# Designing a nanobody against a Dietzia DUF1330 protein

The target is a DUF1330 domain-containing protein from Dietzia.

Target sequence: MTVRLCVLLWPYPGREGALLRYENRVLPLIAEHGGTVCSRDQVLRESDADPSEVQRIDFPDARALDAFMSDPRRIRLEHEREASIARTDVLRLA

Starting nanobody, numbered sequentially rather than by an antibody scheme: QLQLVESGGGLVQAGGSMRLSCAASGTLIIRSMGWHRQAPGKQRELVARIGDGDTYYDDSVKGRFTISRDNTKNTVYLQMNSLKVEDTAVYYCAAPVYLDGNGLSWRRYWGQGTQVTVSS

Here is the predicted structure of the unmutated complex.
Amino acid sequence: MTVRLCVLLWPYPGREGALLRYENRVLPLIAEHGGTVCSRDQVLRESDADPSEVQRIDFPDARALDAFMSDPRRIRLEHEREASIARTDVLRLA
Amino acid sequence: QLQLVESGGGLVQAGGSMRLSCAASGTLIIRSMGWHRQAPGKQRELVARIGDGDTYYDDSVKGRFTISRDNTKNTVYLQMNSLKVEDTAVYYCAAPVYLDGNGLSWRRYWGQGTQVTVSS
Repeated sequence: MTVRLCVLLWPYPGREGALLRYENRVLPLIAEHGGTVCSRDQVLRESDADPSEVQRIDFPDARALDAFMSDPRRIRLEHEREASIARTDVLRLA
Repeated sequence: QLQLVESGGGLVQAGGSMRLSCAASGTLIIRSMGWHRQAPGKQRELVARIGDGDTYYDDSVKGRFTISRDNTKNTVYLQMNSLKVEDTAVYYCAAPVYLDGNGLSWRRYWGQGTQVTVSS
């Protein structure tokens, strides 16, 4: 069963560039697990209540998503995520 | 609900040591915890992080600071040795609270901060 995700990302104030750098390093790992980054869009923010980035990501199944989440390369980047991103919301799409 | 309470800050001479504590309230599962600091006129920065089987230190503190966890007390510590004037900052602990069982959606919760002042 395909896993279809909509990912919303909020950086800390002043850390918008750090968020982009982190995402540039982590997103390529998705393809190595058979996933696809379908789109990646910067948000024209009106306030800090808005996310700065929206991503559409597909995985072929839940096992592929779990493998990506457990990838040691992704885990080694967690400190970059913690330094730059305040909040992540993920919606599962039909 | 997650509440994070920092303690242990204060005034210390350069070259001295200090230990900060961050206690998490309730029955909350803490998968990871980070210490951040904000010096006057600077952006808040990650100093150290402890997660599931991994630790991280910023290059400016590596070798001088040690992060550790006491799972029985749901408490994380930051041992700061060989303190320098540039370590002066408000230190905050922060932890993600996961909104789903798979760790996909999360929000970071913050303590109120504790002042660390290193005098020359």

All structures here are computed, and every binding outcome is inferred from them rather than measured.

## CDR3 along the target strand

Consider R107W, in the binder's CDR3. Relative to the starting design, predicted affinity is sharply lowered. The arginine lies against target R87, an awkward pairing of positive charges. Tryptophan removes that repulsion, yet the candidate cannot be placed reliably on the target, perhaps because the ring is too bulky here.

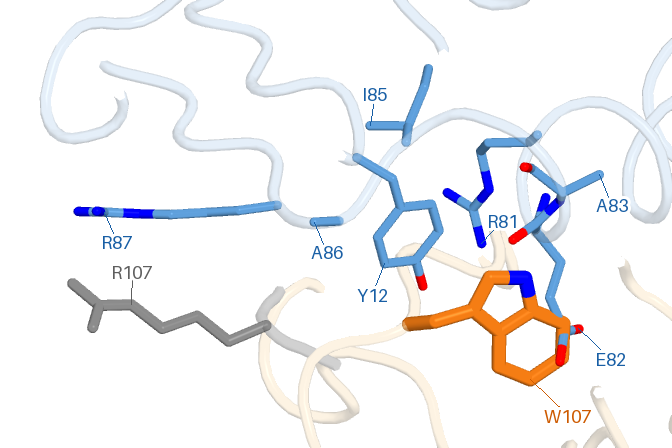
R107W overlaid on the earlier pose near target A86 and R87, with the old side chain gray, the new one orange and target residues blue. Here and below, any dashes link polar atoms that lie close in one sampled model; the description keeps to bonds found in a majority of the models.

G34N/Y56K/A94L, one mutation in each CDR, appears strongly detrimental to predicted binding. In the starting design, binder G34 hydrogen-bonds through its backbone to target E82, A94 grazes the same glutamate, and Y56 rests on target H79. No convincing complex emerges. Crowding near E82 and loss of the ring are both plausible causes.

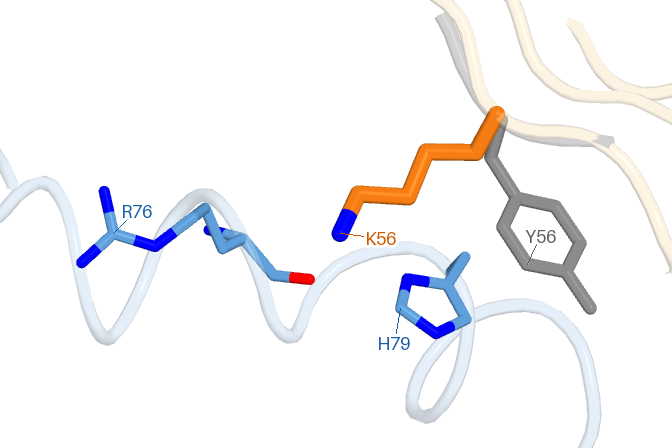
Y56K overlaid on the earlier pose, beside target R76 and H79.

So, R107E versus the starting design: the candidate is predicted to bind far tighter, and becomes the current lead. Glutamate still lies against target R87, but now offers it the opposite charge. That relief of repulsion probably explains the gain, which comes even though binder W106 loses a hydrogen bond to target T88.

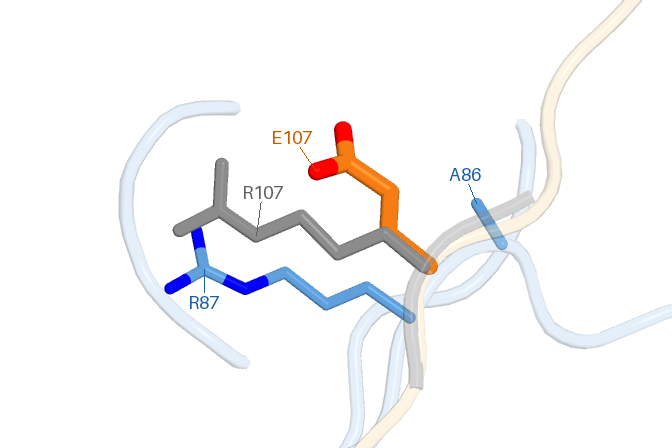
R107E with target A86 and R87.

## CDR2 at target H79

One would expect the Y56E candidate to bind much more weakly than the current lead. The CDR2 tyrosine packs against H79 on a target helix, and with glutamate there the binder finds no dependable pose. A flexible carboxylate is presumably a poor substitute for a flat ring against histidine.

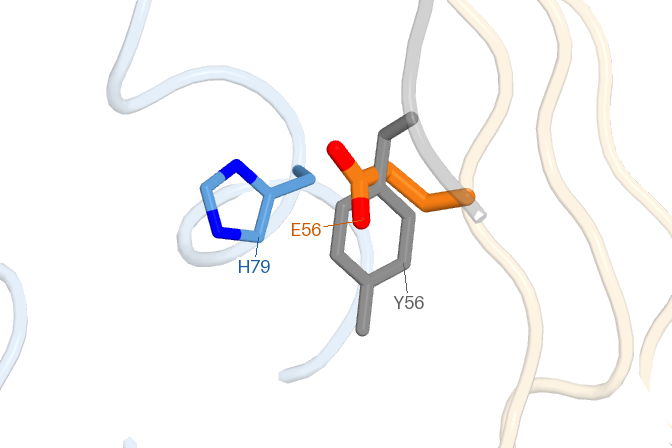
Y56E beside target H79.

Here's my read on Y56T: probably a large loss in predicted affinity. Again the docking is uncertain. Threonine keeps a hydroxyl but is short and branched, which suggests that the useful part of the tyrosine is the ring that reaches target H79.

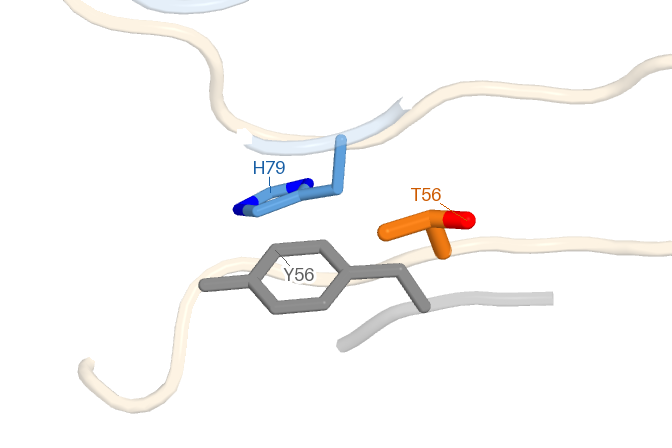
Y56T beside target H79.

## CDR3 between the target's strand and helix

Consider Y56H/W106N/E107D. Relative to the current lead, modelled affinity is greatly lowered. In the lead, binder W106 spans target R81 and I85 through T88, and pairs its backbone with T88. Asparagine could hardly cover that surface, but with no trustworthy pose, and the partners of target H79 and R87 also changed, I can't isolate a cause.

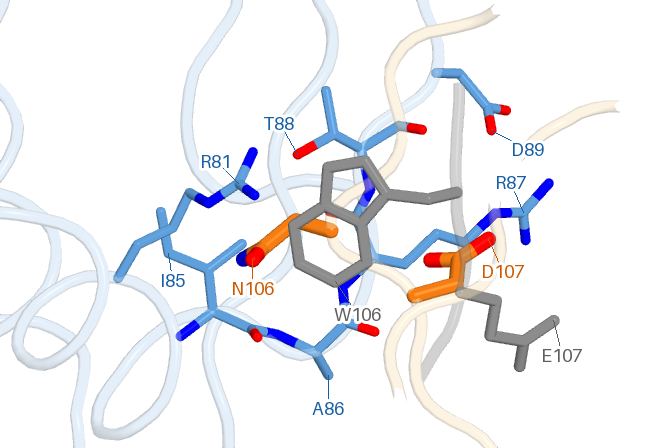
W106N/E107D overlaid on the earlier pose, near target R81, I85, R87 and T88.

S105H, also in CDR3, appears highly detrimental to predicted binding. The serine sits against target D89 and hydrogen-bonds to the backbone of target V90. Histidine leaves the complex poorly defined, likely because a small hydroxyl can approach the strand where a ring cannot.

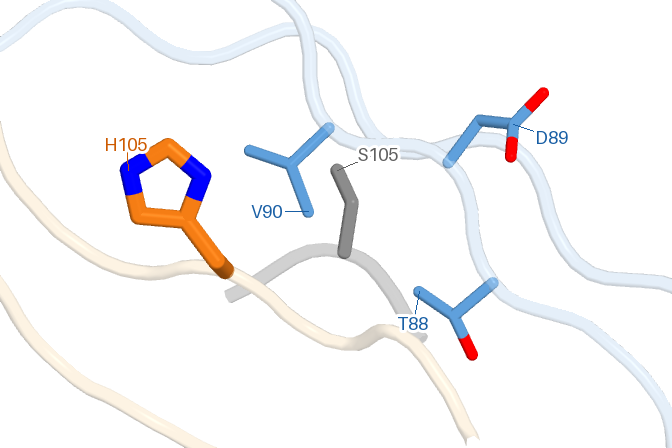
S105H with target T88, D89 and V90.

So, Y56F/W106Y/R108A versus the current lead: the candidate is computed to bind far more weakly. Binder F56 still meets target H79. Y106 keeps target R81 and T88 and hydrogen-bonds to the I85 backbone, but covers less surface. A108 retains the backbone bond to target A86 while losing arginine's hydrogen bond to Y12 and its packing and salt bridge with E82. I suspect that vacated space matters, and a new bond from binder S32 to target E82 does not rescue the combination.

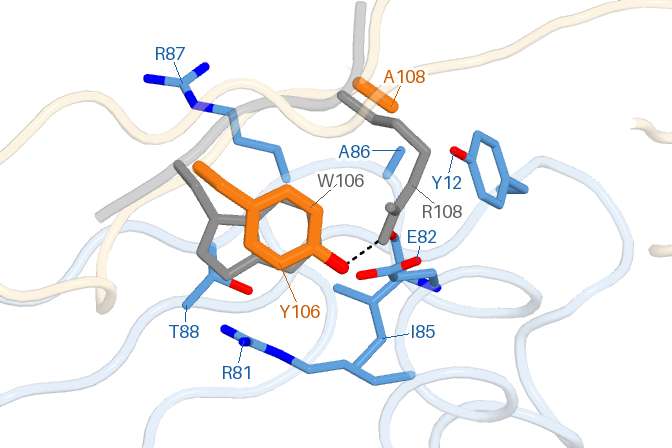
W106Y/R108A among target Y12, R81, E82, A86 and T88.

One would expect D100G/W106A/E107D, all in CDR3, to bind much more weakly than the current lead. Binder D100 only brushes target V90, so removing the broadly packed tryptophan looks the likeliest problem. The candidate has no reliable placement, however, and a floppier loop or a shorter acid opposite target R87 could contribute.

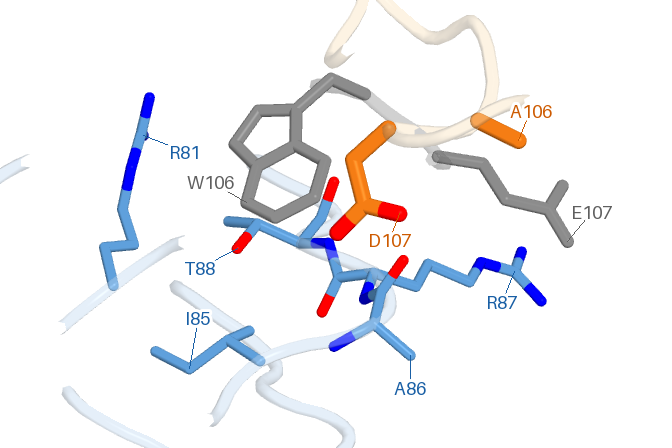
W106A/E107D overlaid on the earlier pose, near target R81, I85, R87 and T88.

Here's my read on R108M: probably a gain in predicted affinity, and it joins R107E in the current lead. Methionine gives up the salt bridge to target E82 and the hydrogen bond to Y12, but packs against both and against A86, keeping the backbone bond there. Elsewhere, binder S32 and P96 engage target E82 and binder Y98 hydrogen-bonds to target R81, while W106 loses touch with target R87. Position 108 seems to need a long side chain that packs well more than it needs a charge.

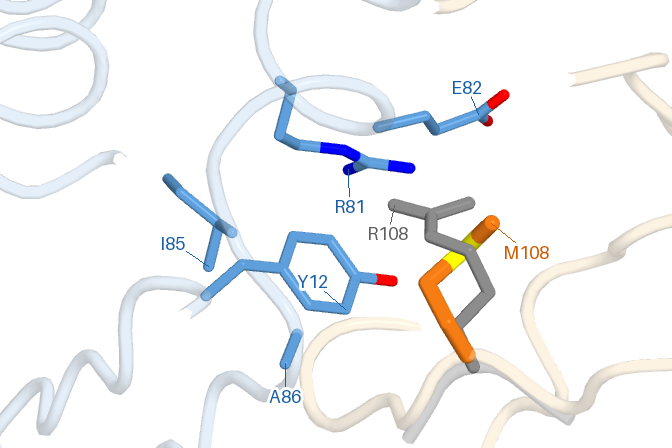
R108M among target Y12, E82 and A86.

## CDR2 on the helix, with CDR3 alongside

Consider R49H/Y56H/W106F. Relative to the current lead, predicted affinity is raised, and all three mutations are carried forward. In CDR2, H49 keeps arginine's packing on target E78, H79 and E82, trading the salt bridges for a hydrogen bond to E82. H56 keeps a ring on target H79. F106 holds target R81, I85 and T88, backbone pairing included, but loses A86 and the additional hydrogen bond to T88.

Binder D54 now reaches target R76, while binder Q43, L46 and E107 lose interactions with target G14, A83 and R87, respectively. These contacts don't readily explain the gain, and no single mutation can claim it.

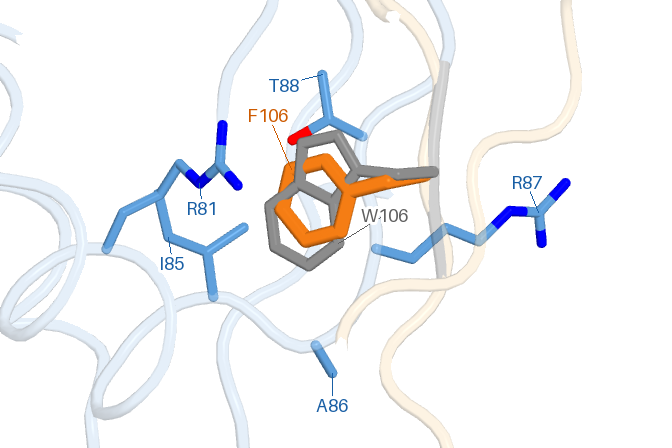
W106F with target R81, I85 and T88.

H49R/H56Y/E107R appears very detrimental to predicted binding. Binder R49 recovers its salt bridges to target E78 and E82, and Y56 stays on target H79, but R107 again presses a positive charge against target R87. The CDR3 backbone replaces Y98 in bonding to target R81, and D54 leaves target R76. Given the earlier result for R107E alone, repulsion is my main suspect, though the CDR2 reversions may share the blame.

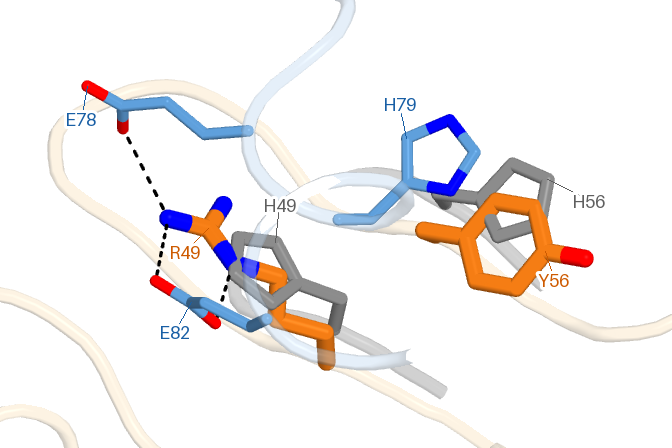
H49R/H56Y facing target E78, H79 and E82.

## The nonpolar contacts of CDR3

So, D52L/H56L/L104E versus the current lead: the candidate is modelled as a far weaker binder. In the lead, L104 nestles against target L65, M69 and V90, whereas D52 in CDR2 scarcely reaches target I75. Burying a carboxylate in that greasy patch should be costly. Position 56 also loses its ring, though, and there is no credible pose to inspect.

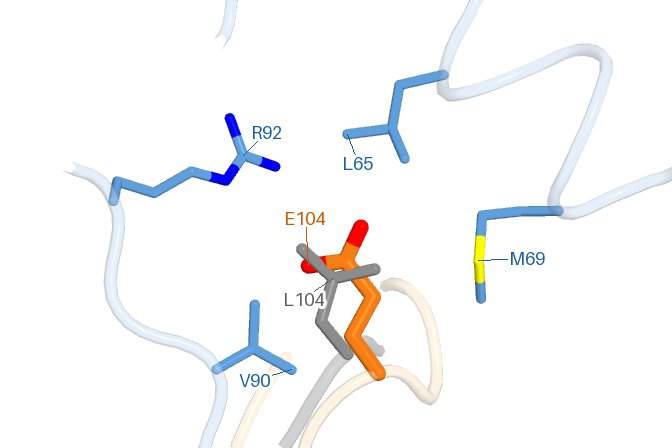
L104E near target L65, M69 and V90.

One would expect M108A to bind much more weakly than the current lead. Methionine's packing on target Y12, E82 and A86 is largely beyond a methyl group's reach, and the binding mode becomes uncertain. Alanine could still make the backbone bond, so this single mutation points to the side chain itself.

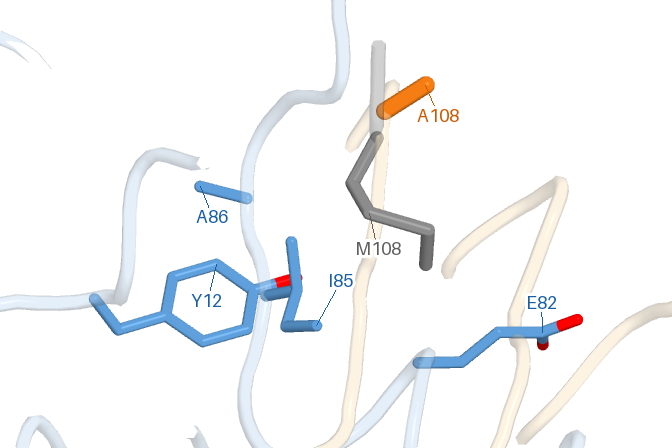
M108A overlaid on the earlier pose, near target Y12, E82 and A86.

Here's my read on D54N/P96I/F106Q: probably a large loss in computed affinity. Binder N54 moves from target R76 to I75, and I96 in CDR3 still touches target E82. Q106 keeps the backbone pairing with target T88 but none of the ring's packing. Binder H49 also slips off target E78 and H79, although binder R31 gains a salt bridge to E78. Lost packing is a reasonable explanation for the set as a whole.

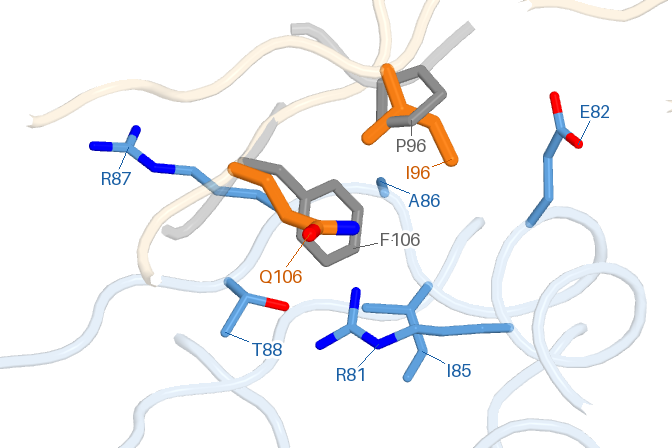
F106Q/P96I among target R81, E82, I85 and T88.

Consider L104I. Relative to the current lead, predicted affinity is steeply lowered. Isoleucine keeps target L65 and V90 but misses M69, and the binder adopts a different pose. The two side chains are isomers, so shape apparently matters here: branching nearer the backbone may spoil the fit.

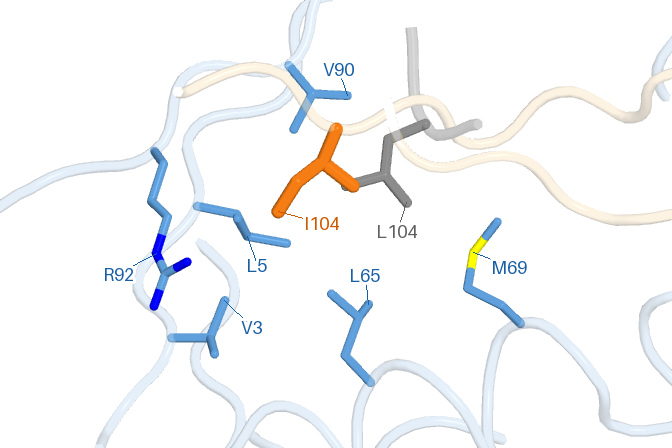
L104I with target L65, M69 and V90.

## CDR1 and CDR2 at the helical face

G34H/H49Y/D54E appears severely detrimental to predicted binding. The pose shifts. Binder residue 34, formerly just touching target E82, now meets S70 and I75. Y49 abandons target E78, H79 and E82 for S70 and P72, and E54 leaves target R76 to graze A67. Framework R44 also loses its backbone bond to target R15. The larger side chains may not fit around E82, but their effects cannot be separated.

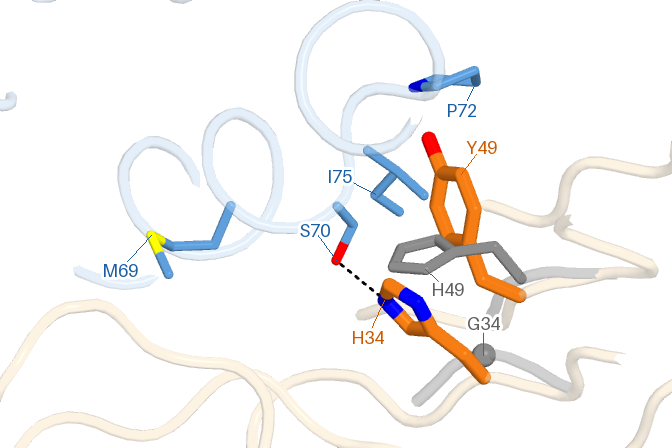
H49Y/G34H near target S70, P72 and I75, with the old binder overlaid on the new pose.

## What this target wants

The best design overall carries R49H/Y56H/W106F/R107E/R108M. Its interface is modelled with confidence, and it is predicted to bind far better than the start.

Its sequence: QLQLVESGGGLVQAGGSMRLSCAASGTLIIRSMGWHRQAPGKQRELVAHIGDGDTHYDDSVKGRFTISRDNTKNTVYLQMNSLKVEDTAVYYCAAPVYLDGNGLSFEMYWGQGTQVTVSS

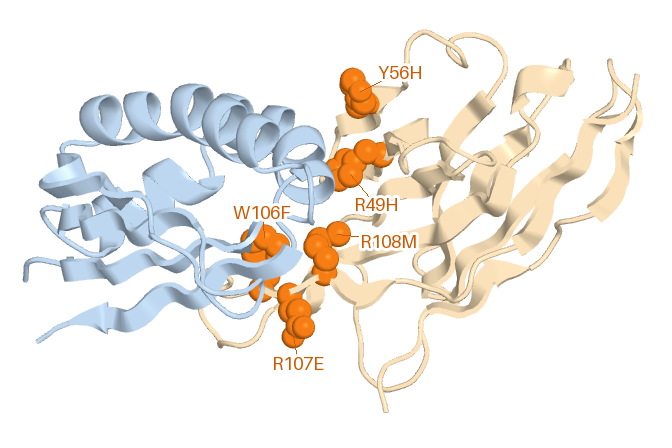
The final complex, with the target pale blue, the binder pale orange and side chains that differ from the start as orange spheres.

The predictions favor a CDR3 that pairs its backbone with target A86 and T88 and packs closely on either side. They prefer leucine at binder position 104 for the target's L65, M69 and V90 patch, and a small serine at 105 for the V90 backbone. Position 106 is best served by a nonpolar aromatic ring, phenylalanine or tryptophan, although it is only ever varied in combination. Glutamate suits 107, near target R87, and methionine suits 108, between target Y12, E82 and A86.

On the helical face, the predictions favor a ring at binder position 56 against target H79, with histidines at 49 and 56 in the best combination, and hydrogen bonds from binder S32 and H49 to target E82. They argue against positive charge or a bulky ring at 107, a ring at 105, truncation at 108, and glutamate or threonine at 56. At 104, even isoleucine is best avoided.